Researcher: A tyrosine on one of the target's helices, right beside a proline, is the landmark of this site. The target is a DUF4279 domain-containing protein from Chryseobacterium, and the binder is a 75-residue minibinder.

Target sequence: MTEYILKIEASKQFFPQITSVLGIEPSKTDYAWELSIKENDEVFTKAIPYFISLIEHKRSELEKIGITGGSVSVWLYKVYIGQCNMEFSPAEMKLLSDHDITLCVSCWEDVKDDQVEKNR

Starting binder: MKKKFSKKDKFRVLVFNEKGEKVDVEDADQKELKKLLKSGKNLLIVVLNPKKNKVYGIYFVPNKEKAKEFLERLE

How do they meet?

Modeller: The structures and all effects on binding are computed predictions, with no laboratory measurement behind them. On the binder's strands, Val46 and Ile58 lie against target Tyr50, Leu14 and Phe16 against target Pro49, and Leu44 and Phe60 against target Lys46. A binder loop meets target Ile24 and Glu25. Each variant makes substitutions in the best design so far and is compared with it.

Researcher: What does Leu14→Ser do in the binder's first strand?

Modeller: It ranks lower. Leucine rests on target Pro49, whereas with serine the binder cannot be placed reliably. A small polar side chain is probably a poor cover for the nonpolar proline ring.

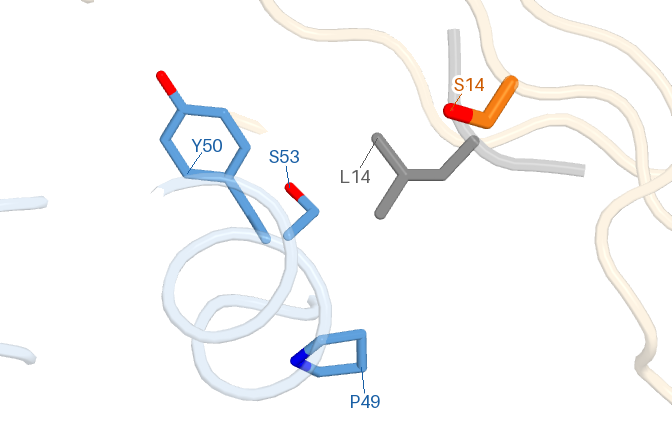
Leu14→Ser, with the old side chain in gray, the new one in orange, and target Pro49, Tyr50 and Ser53 in blue. Here and below, any dashes link polar atoms that lie close in one sampled model; only those that persist from model to model count as bonds in the text.

Researcher: And Lys54→Phe, in the binder's loop?

Modeller: That gives a predicted loss. Lysine lies along target Glu25 and forms a salt bridge with it, while the variant has no dependable docking position. Phenylalanine cannot pair with a carboxylate, which may be the reason.

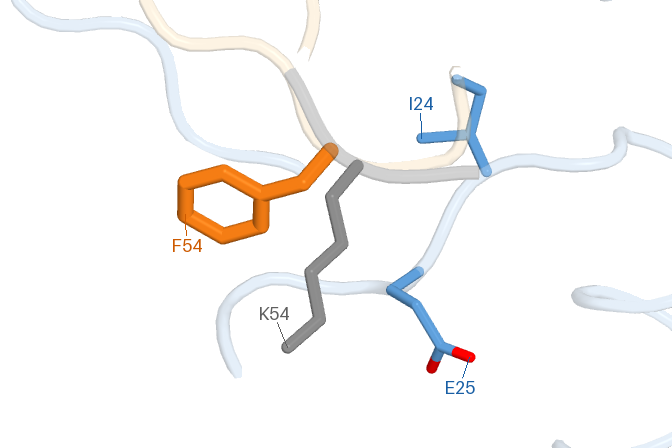
Lys54→Phe beside target Ile24 and Glu25.

Researcher: What about reversing a charge in the first strand with Arg12→Glu?

Modeller: The ranking is essentially unchanged, so the starting design stays. Arginine touches target Ser53 and hydrogen-bonds to its backbone. Glutamate only grazes target Tyr50, and binder Asn53 stops packing against target Glu25. These contacts seem to count for little in this design.

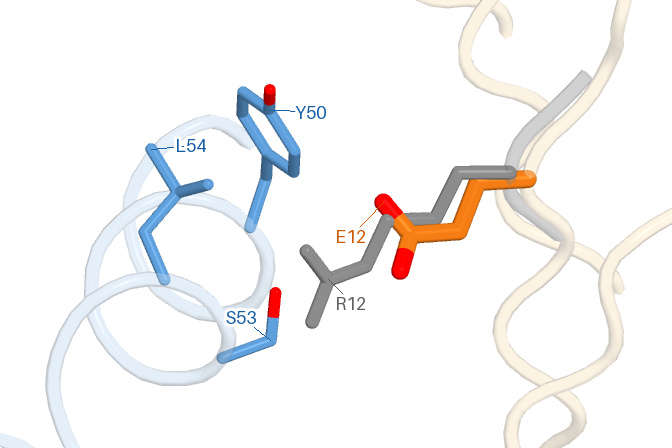
Arg12→Glu with target Tyr50, Ser53 and Leu54.

Researcher: How do the loop substitutions Lys22→Phe, Asn53→Gly and Val55→Pro fare together?

Modeller: The variant ranks lower. Originally, binder Lys22 pairs with target Glu56, binder Asn53 shares a backbone hydrogen bond with target Glu25, and binder Val55 sits against target Ile24 and Tyr50. Afterwards the binding arrangement is uncertain. The missing charge or an altered loop shape could be responsible, but the effects cannot be separated.

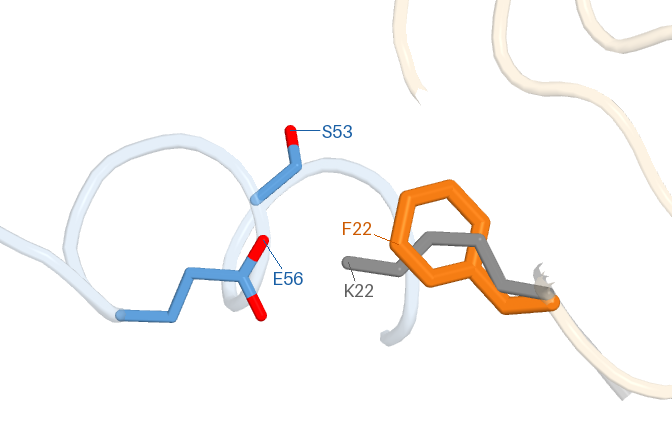
Lys22→Phe, overlaid on the earlier design's pose, with target Ser53 and Glu56.

Researcher: What happens with Phe60→Tyr in the fourth strand?

Modeller: There is a predicted gain, and tyrosine is carried forward. Either ring lies against target Lys46, whose long hydrocarbon stem suits an aromatic neighbour. The added hydroxyl shows no new bond, and binder Arg12 loses its hydrogen bond to the backbone of target Ser53, so the contacts do not explain the gain.

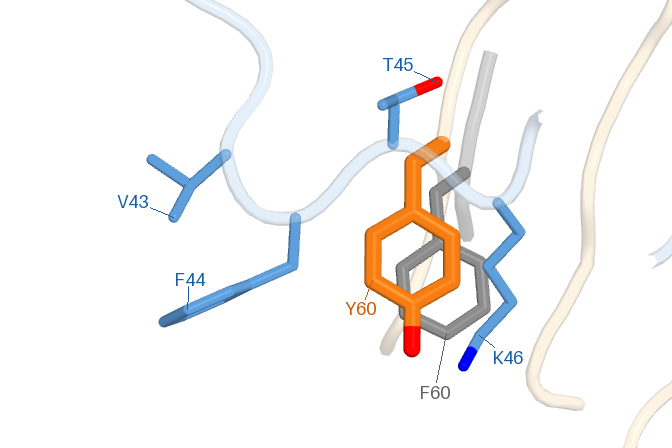
Phe60→Tyr near target Val43, Phe44, Thr45 and Lys46.

Researcher: And Ile58→Met, on the same strand?

Modeller: It ranks higher and joins Tyr60 in the best design so far. Isoleucine contacts target Ile37 and Tyr50. Methionine keeps those partners and also reaches target Ala47. Its longer, unbranched side chain probably bends to fill this nonpolar patch more completely.

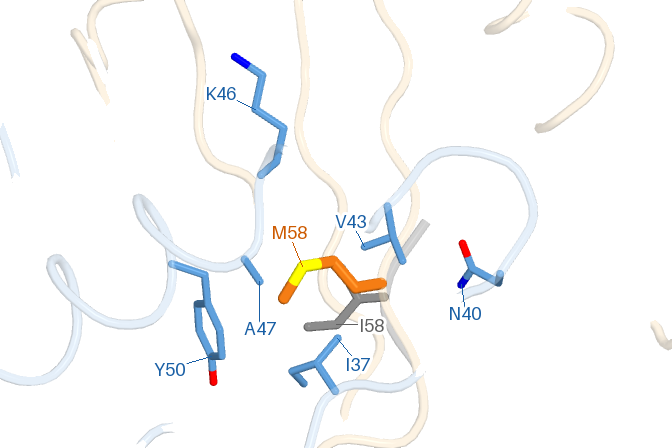
Ile58→Met among target residues including Ile37, Ala47 and Tyr50.

Researcher: What comes of Phe16→Ile in the first strand?

Modeller: A predicted loss. The phenyl ring spans target Lys46 and Pro49 in this design, while isoleucine has no lasting contact with the target, apparently lacking the reach. Binder Tyr59 picks up a contact with target Glu42, but that does not make up the difference.

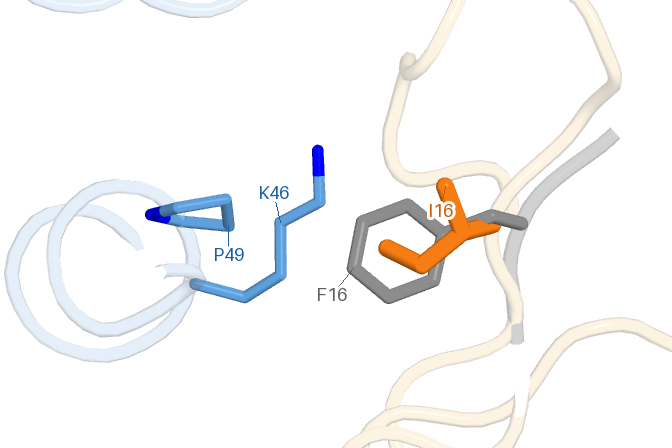
Phe16→Ile with target Lys46 and Pro49.

Researcher: How about Lys66→Gln in the binder's second helix?

Modeller: It ranks about level and is not kept. Lysine merely brushes target Glu42, and glutamine has no consistent partner, as fits a peripheral position. Elsewhere, binder Arg12 gains contact with target Tyr50 and a hydrogen bond to target Ser53, while binder Leu14 loses touch with that tyrosine.

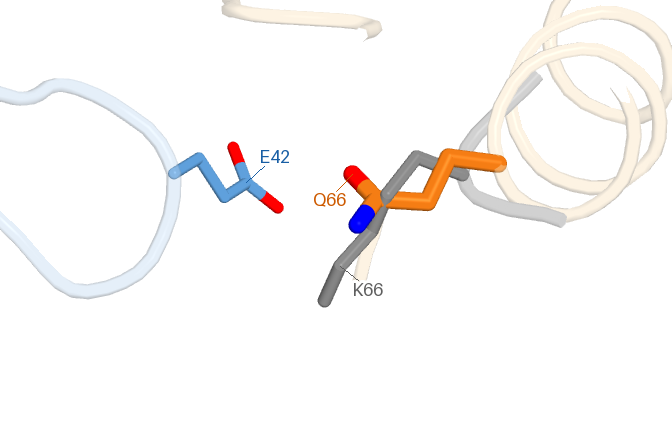
Lys66→Gln and target Glu42.

Researcher: What does Leu14→Val do in the first strand?

Modeller: It ranks far lower. Leucine now covers target Pro49 and Tyr50, but valine scarcely reaches the proline. A new contact between binder Val25 and target Ser53 does not compensate. In these surroundings, the shorter side chain may leave a gap against the target's helix.

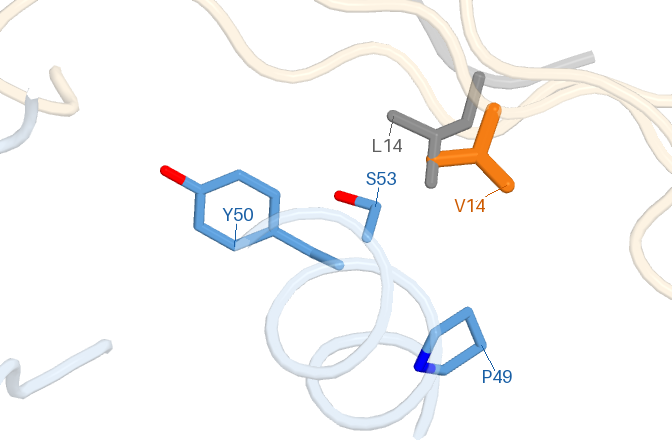
Leu14→Val facing target Pro49, Tyr50 and Ser53.

Researcher: And Asn53→Ser, in the loop?

Modeller: The result is a predicted loss. Like asparagine, serine touches target Glu25 and makes a backbone-to-backbone hydrogen bond with it, and binder Arg12 even adds a contact with target Tyr50. The contacts leave this loss unexplained.

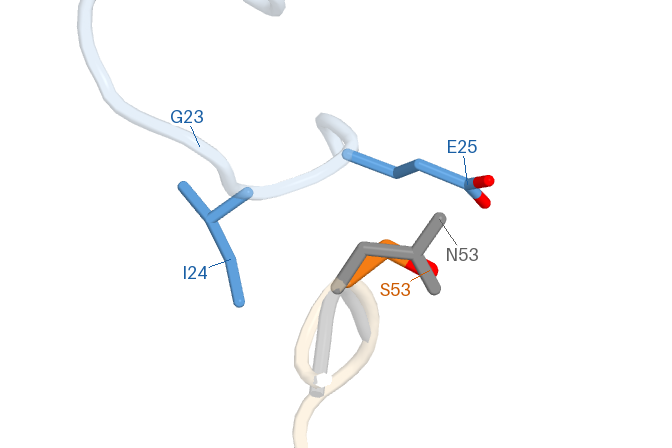
Asn53→Ser alongside target Gly23, Ile24 and Glu25.

Researcher: How does Leu14→Arg compare?

Modeller: It brings a large predicted loss. Leucine's packing against target Pro49 and Tyr50 gives way to a complex with no trustworthy arrangement. Arginine has plenty of length, but its charged end is probably costly to bury against these rings.

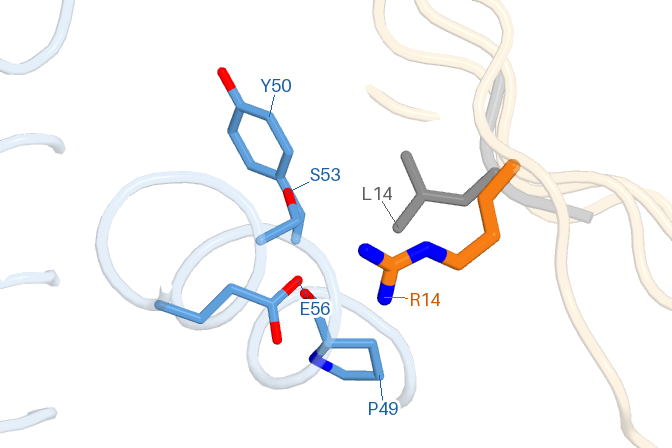
Leu14→Arg, overlaid on the earlier design's pose, with target Pro49, Tyr50, Ser53 and Glu56.

Researcher: What about Val55→Pro, Met58→Ala and Tyr60→Phe, across the loop and fourth strand?

Modeller: Together they rank far lower. Binder Val55 and Met58 between them cover target Ile24, Ile37, Ala47 and Tyr50, and binder Tyr60 meets target Lys46. The variant finds no convincing placement. Alanine removes nonpolar bulk, proline constrains the backbone, and phenylalanine undoes an earlier predicted gain, so each could contribute.

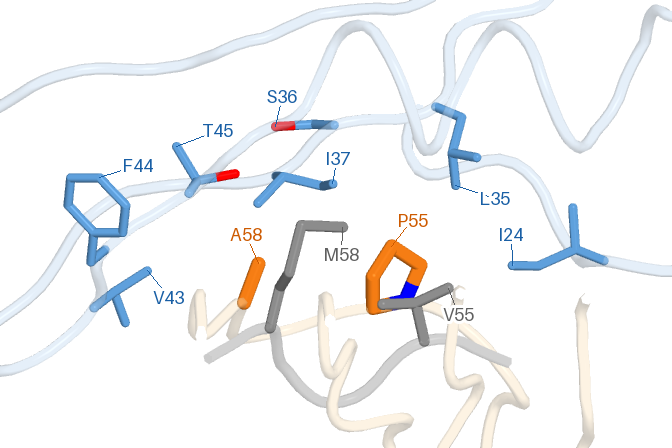
Met58→Ala and Val55→Pro with target residues including Ile24, Leu35 and Ile37.

Researcher: What is the effect of Leu44→Arg in the third strand?

Modeller: The predicted loss is large. Leucine lies against target Lys46, and with arginine the binder's position becomes uncertain. A long, positively charged side chain beside that lysine plausibly causes both crowding and repulsion.

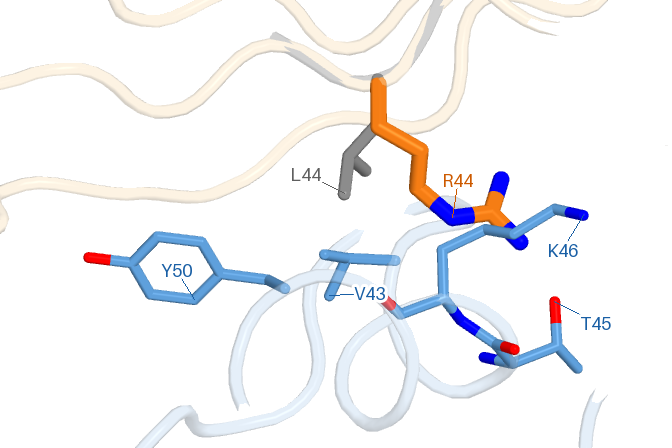
Leu44→Arg, overlaid on the earlier design's pose, with target Val43, Thr45, Lys46 and Tyr50.

Researcher: And Tyr60→Lys in the fourth strand?

Modeller: This variant also ranks far lower. The ring that rests on target Lys46 is gone, and no reliable complex emerges. The likely trouble is that a broad packing surface has been exchanged for a flexible chain with the same charge as its target neighbour.

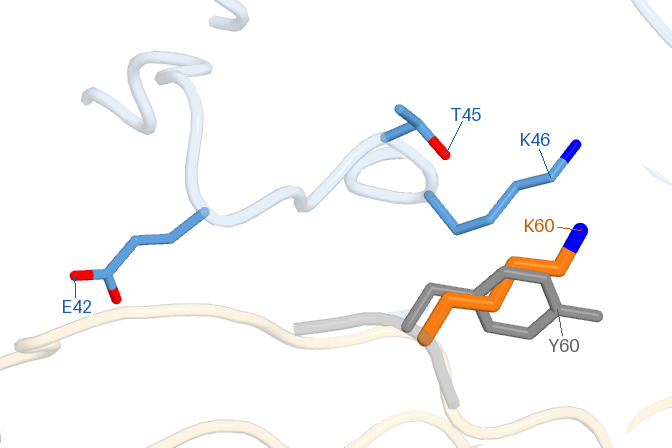
Tyr60→Lys near target Glu42, Thr45 and Lys46.

Researcher: How does Leu44→Tyr fare?

Modeller: It ranks far lower. Tyrosine keeps the contact with target Lys46 and adds a hydrogen bond to the backbone of target Phe44. Binder Arg12, Val25 and Tyr59 gain contacts too, but binder Met58 loses target Ala47. The bulky ring may disturb the neighbouring fit, although the contacts hardly account for so large a drop.

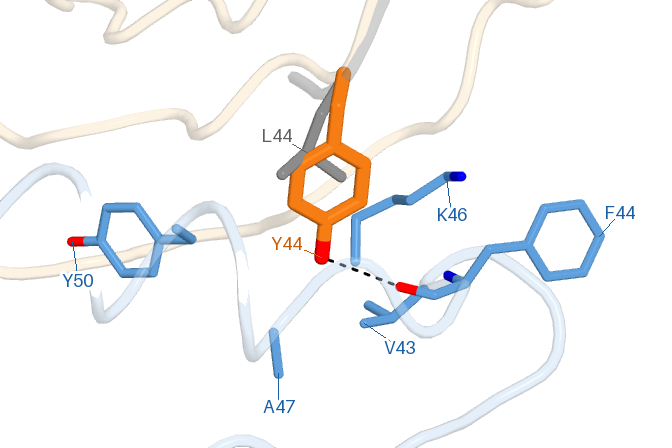
Leu44→Tyr with target residues including Phe44, Lys46 and Ala47.

Researcher: What happens when Leu14→Val and Leu44→Asn in the strands come with Gly20→Asp in a loop?

Modeller: The combination ranks higher, and all three are carried forward. Where glycine only skims target Lys46 and Ala91, aspartate forms a salt bridge with the lysine. Asparagine retains leucine's contact with that same lysine and hydrogen-bonds to its backbone. Valine touches target Pro49 but not Tyr50. Binder Arg12 now meets that tyrosine and gains a hydrogen bond to target Ser53, which binder Val25 also contacts.

Valine alone gives a large predicted loss, so its effect depends on its surroundings. The new polar contacts around target Lys46 may offset it, but neither companion substitution can be credited individually.

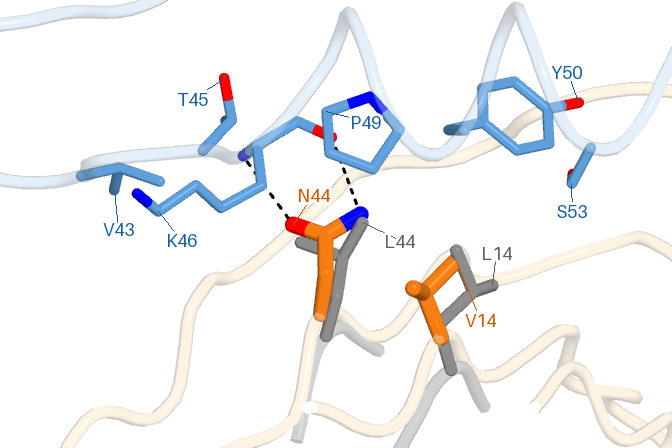
Leu44→Asn and Leu14→Val with target residues including Lys46, Pro49 and Tyr50.

Researcher: What about Arg12→Lys in the first strand, Gln30→His in the first helix and Lys52→Gly in the loop?

Modeller: That set gives a large predicted loss, with no well-defined complex. Arginine lies on target Tyr50 and hydrogen-bonds to the side chain and backbone of target Ser53, which lysine may be unable to match. Binder Gln30 has no regular target contact, and binder Lys52 only grazes target Gly23 and Ile24. This variant cannot tell us which substitution is responsible.

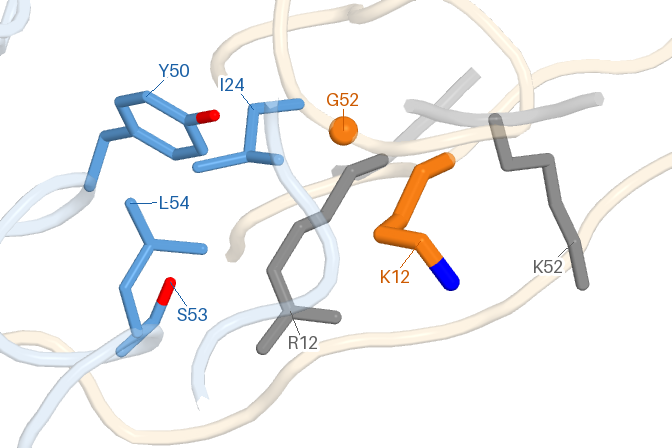
Arg12→Lys and Lys52→Gly, overlaid on the earlier design's pose, with target Ile24, Tyr50, Ser53 and Leu54.

Researcher: And Phe70→Leu in the second helix?

Modeller: The ranking holds roughly steady, and phenylalanine stays. Neither side chain makes a persistent contact with the target, so exchanging one nonpolar residue for another probably leaves the interface undisturbed.

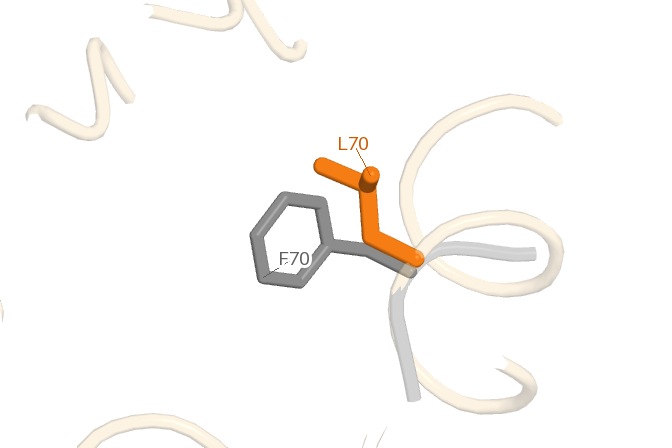
Phe70→Leu, with no target residue close enough to be drawn.

Researcher: What does Lys52→Gly do on its own?

Modeller: It ranks far lower. Lysine has only a glancing contact with target Gly23 and Ile24, yet with glycine the binder has no dependable placement. Glycine may loosen the loop carrying binder Asn53 and Val55, or the lost charge may matter. This substitution could suffice to explain the loss in the triple variant containing it, so that result cannot be pinned on Arg12→Lys.

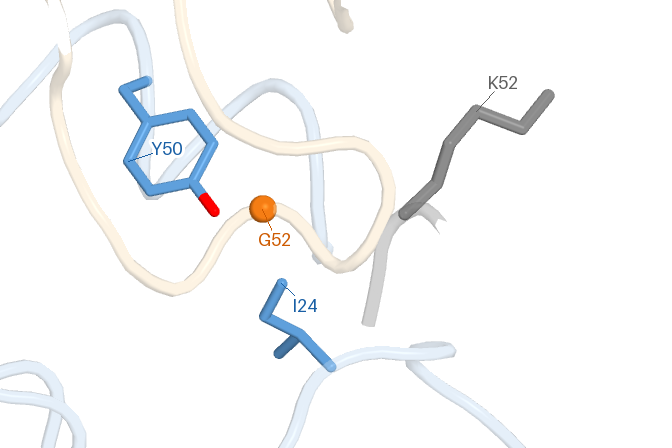
Lys52→Gly, overlaid on the earlier design's pose, with target Ile24 and Tyr50.

Researcher: Which design is best overall?

Modeller: The one carrying Leu14→Val, Gly20→Asp, Leu44→Asn, Ile58→Met and Phe60→Tyr. It ranks far higher than the start, and its interface is predicted with confidence.

Final binder: MKKKFSKKDKFRVVVFNEKDEKVDVEDADQKELKKLLKSGKNLNIVVLNPKKNKVYGMYYVPNKEKAKEFLERLE

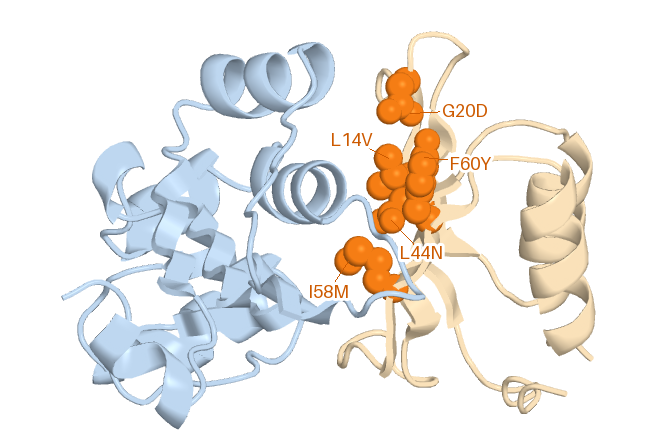
The final complex, with the target in pale blue, the binder in pale orange, and side chains that differ from the start as orange spheres.

Researcher: So what does this target want from a binder?

Modeller: The predictions favor nonpolar cover over target Tyr50 and its neighbours, supplied by binder Val46, Val55 and a flexible Met58, with the ring of binder Phe16 across target Pro49 and Lys46. Around that lysine they favor binder Tyr60, whose backbone hydrogen-bonds to target Phe44 in the final design, along with an acidic Asp20 and a compact, polar Asn44. Those last two are supported only as a set with Val14. Without them, binder position 14 does best with leucine.

At the edges, the favored design keeps binder Lys22 paired with target Glu56 and the binder loop from Lys52 to Val55 intact. Binder Arg12 bonds to target Ser53, though its importance is unsettled. The predictions argue against positive charge at binder positions 14, 44 and 60, serine at 14 or 53, a bulky ring at 44 or 54, isoleucine at 16, and glycine at 52.